# Reading an antibody interface, swap by swap

The target is a ParB N-terminal domain-containing protein from Alphaproteobacteria.

Target sequence: MRKQYHFRPSPGGGFYAWDVSRLIELASDLPVTPVPLSEIAELHENWWFQTDDAVPTPAAMLRHFALMHDTDLRHPILLCAQGRVMDGMHRIMKAAWEGRAMLGAKRFEETPPPDHANVMPDDLDYD

Starting antibody Fv, numbered sequentially along each chain: VH: QVQLVQSGAEVKKPGASVKVSCKASGYTFTKYAIHWVRQAPGQGLEWMGYINLYIGLIKYNEKFRGKATMTSDTSASTAYMELSSLRSDDTAVYYCARSNRKSFSLEYWGQGTTVTVSS VL: DIVMTQSPSTLSASVGDRVTITCKASQDVSALLAWYQQKPGKAPKLLISDASTLQSGVPSRFSGSGSGTEFTLTISSLQPDDFATYFCQQTDVAPYTFGQGTKLEIK

A model of the two together, with the target as the first chain:
């Protein structure tokens, strides 16, 4: 089983990190609502390539395209309380690729606190 | 004051190509999608594709893939559609239209460009 | 491709009549359906977005309803300016297909 994390830059350097499996559990009872793709600004932001060693090589891009093609749009994305993406960027890419105007989302009323602060992605456990 | 102004009518022979322009004004061109819609004489409307300038993607209706090529010039706020290898059944009015940001409902339409293909 | 089926194909009515046009999708498109009016020689005009949202400047005698696979456009009291051809369009997933149209004629 492979753990996934959502990262946001922290003011002190490094990143805040959320365990995505925990976010999914916390969101289990939230309603699914449609969200327009035009409101998802993160499509235009650096998402996966935020450290010096995270380089967008053709092989890295191919891996993300493969993950996009394998994802299931019936699973809602996760948004923080401010409406920013916490999980589901590959689903967002797939919806845009298919020419959908909207996709299903669950939005937290309060953004859960991060599981880790001031970490680098390599510092975390992926097992 | 959103406007889409299309290029004038064209008469072409079979095998030729034509490039229809759609000049946009009154809004931020790169924040919206421009769609192309065909209407053959006495017929209904057919969605041909769009250029989604917000996402940077082009989507074709498979029926028109290889027939239509959609491009844009952002410095001129102009979308283009080129039709290649024209046949008599390509005779139609071609519309450009801008969708809203929330859905792909077509809020604003150009006046249409009549393309007539005759032998 | 999602097939959009309108009924009726032609509708004859008098000024003052209540008119209903239906549109059926071959699969669930949620509420992502638009209605257009087109007069001869003119570009189509958006009346309704998202199944029921009346566009700015469209008279309140026009209304839309439905979700999923069945949708209706209603004109509550027909006016002379309303004789035109009406199209539905699903806007859920490309290709964004149109219905075949309904021609509304003077009886």
């Amino acid at each position: 089983m492979r753990k996934q994390y959502h990262f946001r830059p922290s003011p002190g350097g490094g990143f805040y990190a959320w365990d995505v499996s925990r976010l999914i559990e916390l969101a289990s009872d939230l309603p699914v609502t449609p969200v327009p793709l035009s409101e998802i600004a993160e499509l235009h932001e650096n998402w996966w390539f935020q450290t010096d060693d995270a380089v967008p090589t053709p092989a890295a891009m191919l891996r993300h395209f493969a993950l996009m093609h394998d994802t299931d749009l019936r699973h809602p994305i996760l948004l923080c309380a401010q409406g920013r993406v916490m999980d589901g960027m590959h689903r967002i890419m797939k919806a845009a690729w298919e020419g959908r105007a909207m996709l299903g989302a669950k939005r937290f009323e309060e953004t859960p606190p991060p599981d880790h602060a001031n970490v680098m992605p390599d510092d975390l456990d992926y097992d | 004051q959103v406007q889409l102004v299309q290029s004038g009518a064209e008469v072409k022979k079979p095998g030729a190509s034509v490039k229809v322009s759609c000049k946009a004004s009154g809004y931020t061109f790169t924040k919206y999608a421009i769609h192309w819609v065909r209407q053959a004489p006495g017929q209904g409307l057919e969605w041909m594709g769009y250029i989604n300038l917000y996402i940077g993607l082009i989507k074709y209706n498979e029926k028109f893939r290889g027939k239509a090529t959609m491009t844009s010039d952002t410095s001129a706020s102009t979308a283009y559609m080129e039709l290649s290898s024209l046949r008599s059944d390509d005779t139609a009015v071609y519309y450009c239209a801008r969708s809203n940001r929330k859905s792909f409902s077509l809020e604003y339409w150009g006046q249409g460009t009549t393309v007539t293909v005759s032998s | 491709d999602i097939v959009m089926t309108q009924s009726p194909s032609t509708l004859s009515a008098s000024v003052g009549d209540r008119v209903t046009i239906t549109c059926k999708a071959s699969q669930d498109v949620s509420a992502l359906l638009a209605w257009y009016q087109q007069k001869p020689g003119k570009a189509p005009k958006l009346l309704i977005s998202d199944a029921s949202t009346l566009q700015s400047g469209v008279p309140s005698r026009f209304s839309g309803s439905g979700s999923g696979t069945e949708f209706t456009l209603t004109i509550s009291s027909l006016q002379p300016d309303d004789f035109a051809t009406y199209f539905c369009q699903q806007t859920d997933v490309a290709p964004y297909t149109f219905g075949q149209g309904t021609k509304l004629e003077i009886k």

Every structure and outcome here is a computed prediction, untested in the laboratory.

## Candidate 1

Q: What do heavy-chain p.Tyr54Asp and light-chain p.Val93Ile do to the starting design?

A: Predicted binding is far stronger, and this candidate becomes the incumbent. The start cannot be placed reliably on the target. Now Asp54, in CDR-H2, grazes target Ser38 and His44, while Ile93, in CDR-L3, rests against target Arg100. A small acid may suit those polar neighbours better than tyrosine, but neither swap is tested alone.

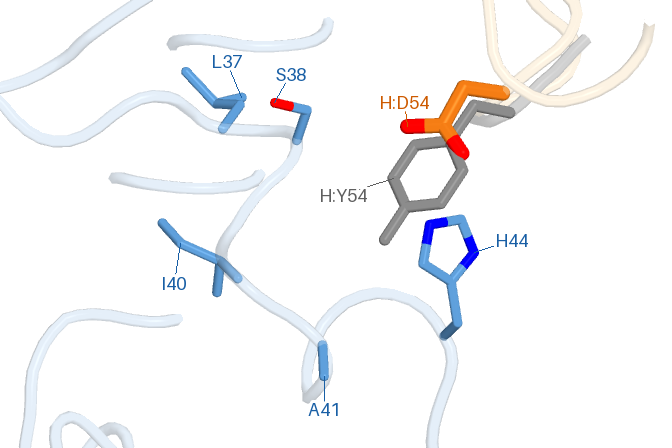
Heavy-chain p.Tyr54Asp near target Ser38 and His44, with the old side chain gray, the new one orange and target residues blue. These views use one predicted model apiece and draw its polar contacts as dashes; the text counts only contacts that most of the models share.

## Candidate 2

Q: How do two CDR-H3 histidines, heavy-chain p.Arg101His and p.Phe104His, fare?

A: The candidate scores far below the incumbent. Arg101 had hydrogen-bonded with target Ser38, and Phe104 had leaned on target Ala101. No reliable complex emerges afterwards. Histidine may lack arginine's reach, phenylalanine's hydrophobic face, or both.

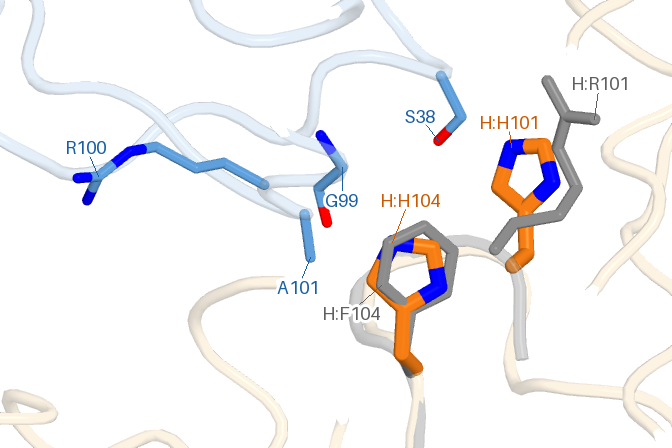
Heavy-chain p.Arg101His and p.Phe104His with target Ser38, Arg100 and Ala101.

## Candidate 3

Q: What if heavy-chain p.Arg101His comes with heavy-chain p.Tyr50Leu instead?

A: Predicted binding is again far weaker, with no dependable placement. Tyr50 had only brushed target Gly99, so suspicion falls on the shared loss of Arg101 and its hydrogen bonding to target Ser38.

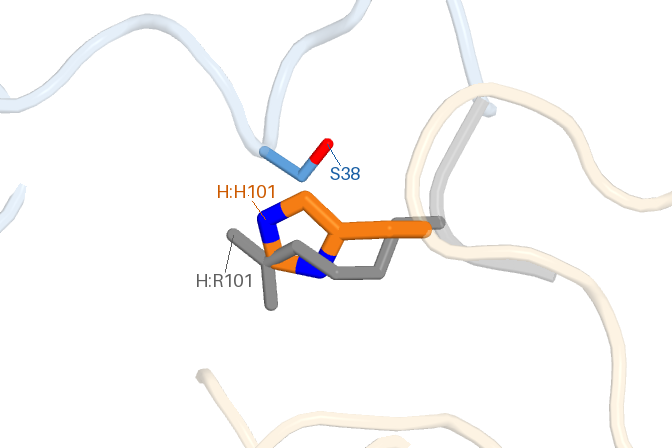
Heavy-chain p.Arg101His beside target Ser38.

## Candidate 4

Q: What follows from heavy-chain p.Phe104Leu plus light-chain p.Tyr96Glu?

A: The predicted effect is strongly negative, and the binding geometry becomes uncertain. Two rings disappear: Phe104 from against target Ala101, and Tyr96 from its hydrogen bond with the target's Gly99 backbone. Charged glutamate cannot donate such a bond, which may contribute.

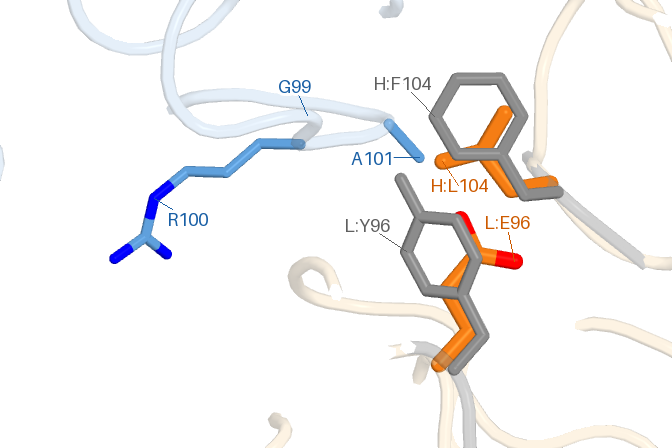
Heavy-chain p.Phe104Leu and light-chain p.Tyr96Glu along target Gly99, Arg100 and Ala101.

## Candidate 5

Q: Where do heavy-chain p.Ser103Leu and light-chain p.Ile93Thr leave the design?

A: It is predicted to bind more weakly. Thr93 only skims target Glu98 and Arg100, where isoleucine had packed against the arginine. Leu103 adds bulk without a firmer hold on target Ala101. A new salt bridge from heavy-chain Lys102 to target Glu39 apparently fails to compensate.

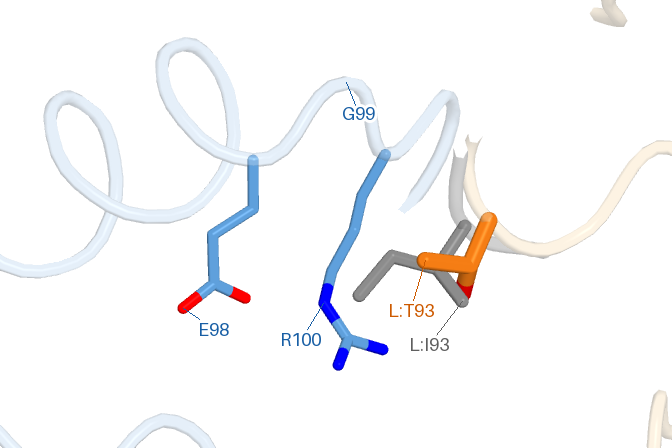
Light-chain p.Ile93Thr near target Glu98, Gly99 and Arg100.

## Candidate 6

Q: What does light-chain p.Asp92Glu do alone?

A: It is predicted to improve binding, and is carried forward. Both acids form a salt bridge with target Arg100. Glutamate's extra methylene plausibly lets the charges meet at a more comfortable distance or angle.

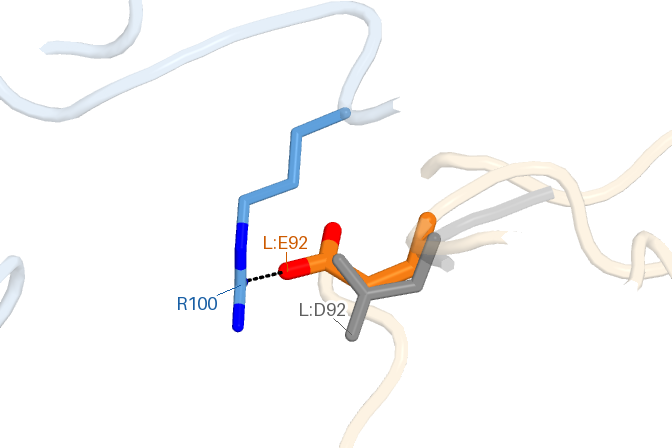
Light-chain p.Asp92Glu beside target Arg100.

## Candidate 7

Q: How do light-chain p.Leu32Lys and p.Tyr96Phe compare with the incumbent?

A: Predicted binding is weaker. Without tyrosine's hydroxyl, Phe96 loses the hydrogen bond to the target's Gly99 backbone and most contact there, although heavy-chain Phe104 gains packing against target Arg100. Lys32, in CDR-L1, still meets target Met102, but brings a charge near that nonpolar side chain. Either change could be costly.

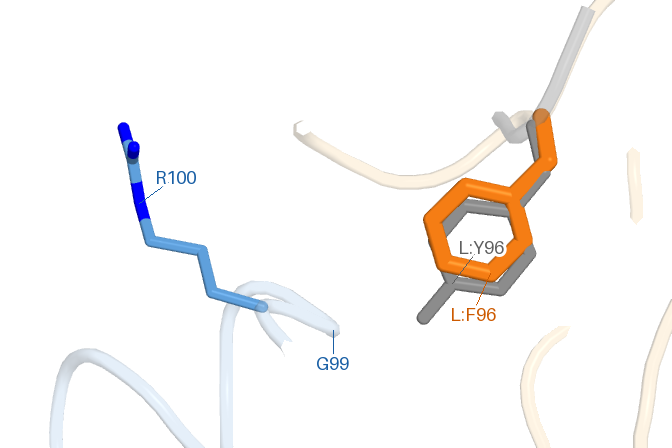
Light-chain p.Tyr96Phe with target Gly99 and Arg100.

## Candidate 8

Q: What happens with heavy-chain p.Ile55Thr and light-chain p.Leu32His?

A: The pair is predicted to impair binding greatly. Thr55 remains loosely against target Leu43 and Ala96, and His32 keeps contact with target Met102, so these nonpolar surfaces may disfavor more polar partners. Light-chain Tyr96 also loses its packing against target Gly99. The decline comes despite new contacts, including a hydrogen bond from heavy-chain Asp54 to target His44.

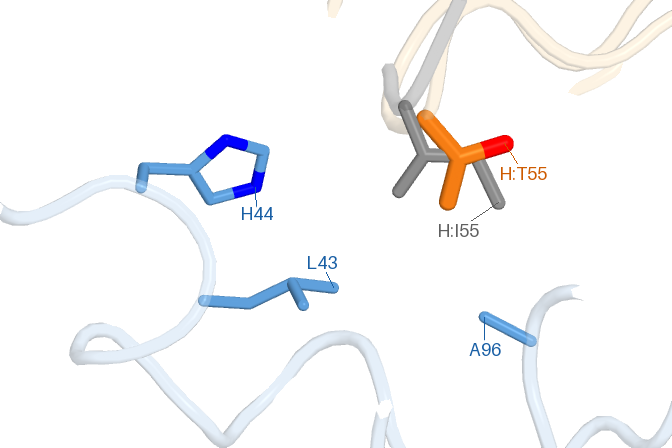
Heavy-chain p.Ile55Thr among target Leu43, His44 and Ala96.

## Candidate 9

Q: What is the effect of heavy-chain p.Leu57Met with light-chain p.Ala94Lys?

A: This candidate scores below the incumbent. Met57 sits against target Trp97 as leucine did, while Lys94 grazes target Glu98 without forming a salt bridge. Packing is lost between heavy-chain Lys59 and target Glu98, and between light-chain Tyr96 and target Gly99, suggesting a looser fit around this stretch.

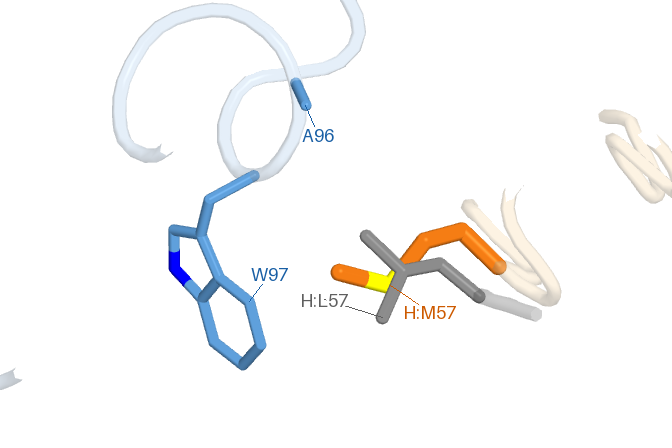
Heavy-chain p.Leu57Met beside target Ala96 and Trp97.

## Candidate 10

Q: How does the design respond to light-chain p.Ile93Val and p.Tyr96His?

A: It is predicted to bind more tightly, and becomes the incumbent. Val93, the starting residue, keeps isoleucine's contacts with target Glu98 and Arg100. His96 packs less against target Gly99 but, unlike phenylalanine, preserves the hydrogen bond to its backbone. Heavy-chain Phe104 now reaches target Arg100. Smaller side chains may let the loops settle better, though the credit cannot be divided.

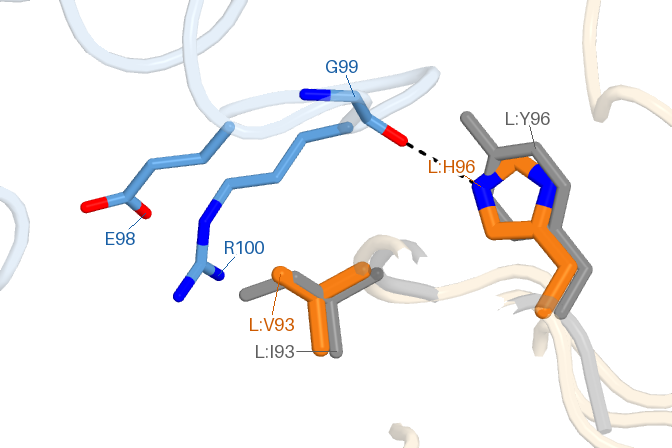
Light-chain p.Ile93Val and p.Tyr96His along target Glu98, Gly99 and Arg100.

## Candidate 11

Q: What comes of heavy-chain p.Arg101Asn and light-chain p.Ala94His?

A: Predicted binding is much weaker, leaving no trustworthy complex. Asparagine may be too short to reproduce arginine's hold on target Ser38. Ala94 had shared a backbone-to-backbone hydrogen bond with target Glu98, a close approach that histidine could obstruct.

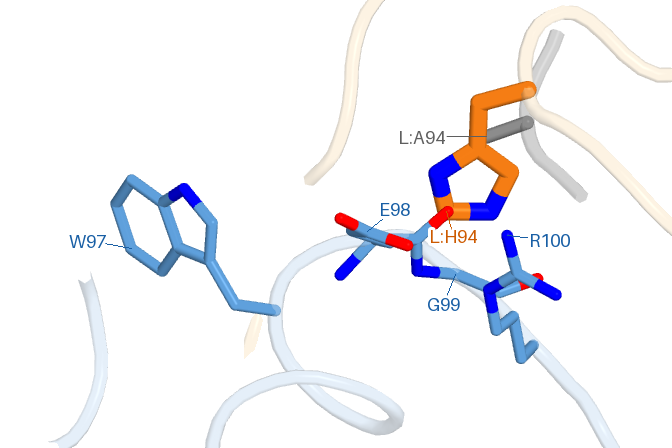
Light-chain p.Ala94His, overlaid on the earlier design's pose, near target Trp97, Glu98 and Gly99.

## Candidate 12

Q: How do heavy-chain p.Leu57Trp and light-chain p.Glu92Gln perform?

A: Together they score far below the incumbent. Trp57 keeps contact with target Trp97 and adds a hydrogen bond to the target's Ala96 backbone. Neutral Gln92, however, gives up the salt bridge to target Arg100 for glancing contacts. The missing charge is a likely cause, though tryptophan's bulk could also matter.

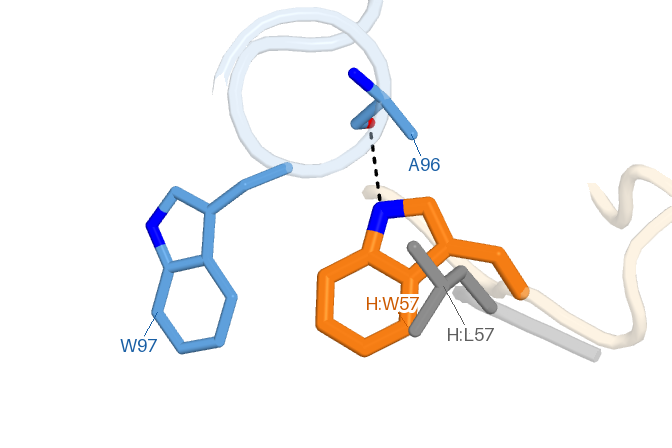
Heavy-chain p.Leu57Trp with target Ala96 and Trp97.

## Candidate 13

Q: What about heavy-chain p.Ile55Leu with light-chain p.Glu92Asp?

A: The predicted effect is negative. Asp92 retains the salt bridge to target Arg100, but candidate 6 already favored the longer acid. Leu55 meets target Ala96 more loosely than isoleucine did, and heavy-chain Leu57 shifts from target Trp97 to Ala96, so side-chain branching may matter too.

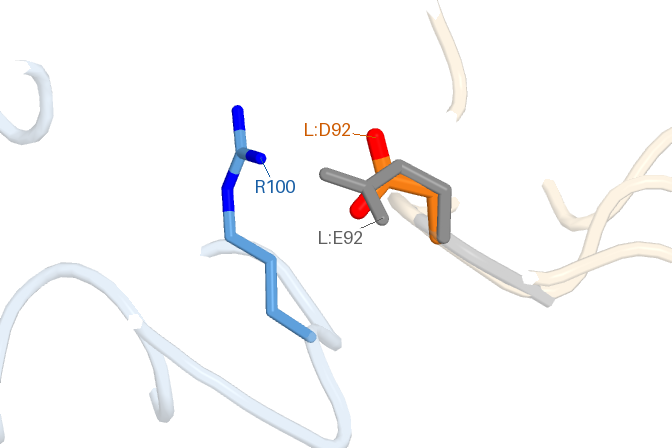
Light-chain p.Glu92Asp beside target Arg100.

## Candidate 14

Q: Where do heavy-chain p.Ser103Met and light-chain p.Thr91Arg lead?

A: The candidate is predicted to bind far more weakly. Met103 packs against target Met102, which serine only brushed, and heavy-chain Lys102 gains a salt bridge to target Glu39. Arg91, like threonine, makes only faint contact. These contacts do not explain the drop; added positive charge near target Arg100 is one possibility.

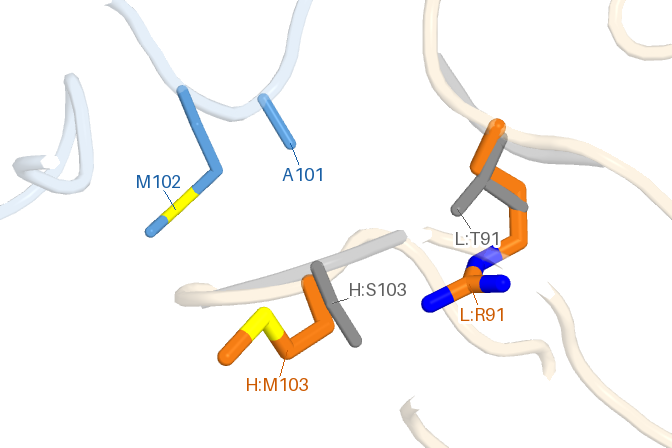
Heavy-chain p.Ser103Met and light-chain p.Thr91Arg near target Ala101 and Met102.

## Candidate 15

Q: What do heavy-chain p.Ile55Ser and p.Lys102Leu change?

A: They are predicted to impair binding severely, and the antibody no longer docks convincingly. Ile55 had covered target Ala96, while Lys102 lay against target Pro36 and Met102. Serine offers little nonpolar surface, and branched leucine may fit poorly where flexible lysine lay.

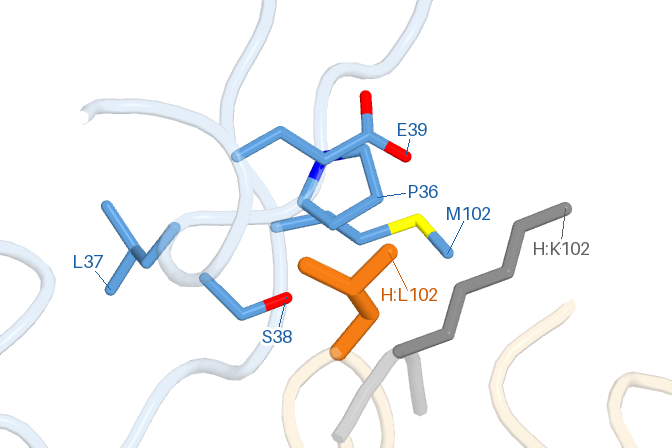
Heavy-chain p.Lys102Leu, overlaid on the earlier design's pose, near target Pro36, Glu39 and Met102.

## Candidate 16

Q: How do heavy-chain p.Arg101Tyr and p.Phe104Asp turn out?

A: Predicted binding is far weaker, with no credible bound arrangement. Tyrosine may not reproduce arginine's hydrogen bonding with target Ser38. Aspartate could in principle pair with target Arg100, but it replaces the ring that covered both that residue and target Ala101.

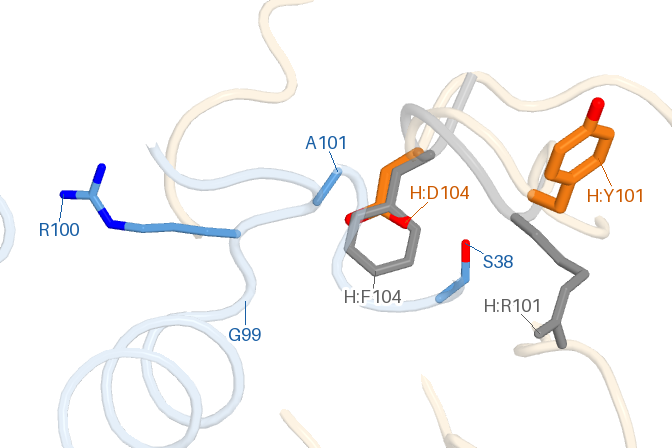
Heavy-chain p.Arg101Tyr and p.Phe104Asp, overlaid on the earlier design's pose, with target Ser38, Arg100 and Ala101.

## What this target wants

Candidate 10 is the overall best, with far stronger predicted binding than the start and a moderately confident interface. It differs from the start by heavy-chain p.Tyr54Asp and light-chain p.Asp92Glu and p.Tyr96His.

Final sequence: VH: QVQLVQSGAEVKKPGASVKVSCKASGYTFTKYAIHWVRQAPGQGLEWMGYINLDIGLIKYNEKFRGKATMTSDTSASTAYMELSSLRSDDTAVYYCARSNRKSFSLEYWGQGTTVTVSS VL: DIVMTQSPSTLSASVGDRVTITCKASQDVSALLAWYQQKPGKAPKLLISDASTLQSGVPSRFSGSGSGTEFTLTISSLQPDDFATYFCQQTEVAPHTFGQGTKLEIK

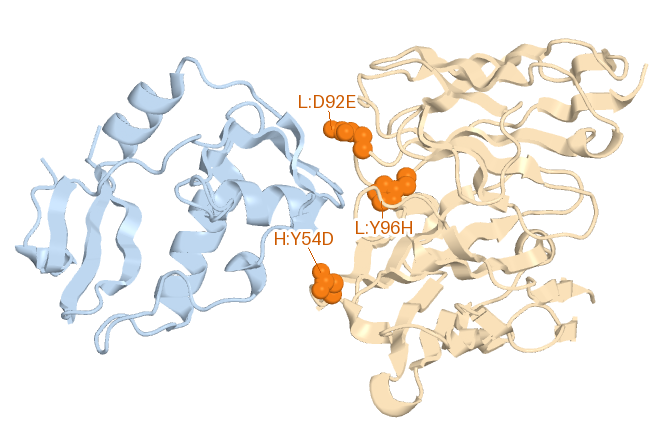
The final complex, with the target pale blue, the binder pale orange and side chains that differ from the start as orange spheres.

On the light chain, the predictions favor an acid at 92 facing target Arg100, preferably glutamate, the only preference tested in isolation. They also favor a hydrogen-bond donor at 96 for the target's Gly99 backbone, small Ala94 beside target Glu98, and nonpolar residues at 93 and 32 against target Arg100 and Met102, respectively.

On the heavy chain, they favor Arg101 at target Ser38, long Lys102 across target Pro36 and Met102, and aromatic Phe104 over target Arg100 and Ala101. Aliphatic Ile55 and Leu57 cover target Ala96 and Trp97, Lys59 hydrogen-bonds to that tryptophan's backbone, and small, polar Asp54 is present in every candidate that takes the lead.

The predictions argue against neutralizing the light-chain acid, making the nonpolar contacts polar, or enlarging heavy-chain 103 and light-chain 91 and 94, though all these warnings come from paired swaps. Extra hydrogen bonds or salt bridges elsewhere do not reliably make up for such changes.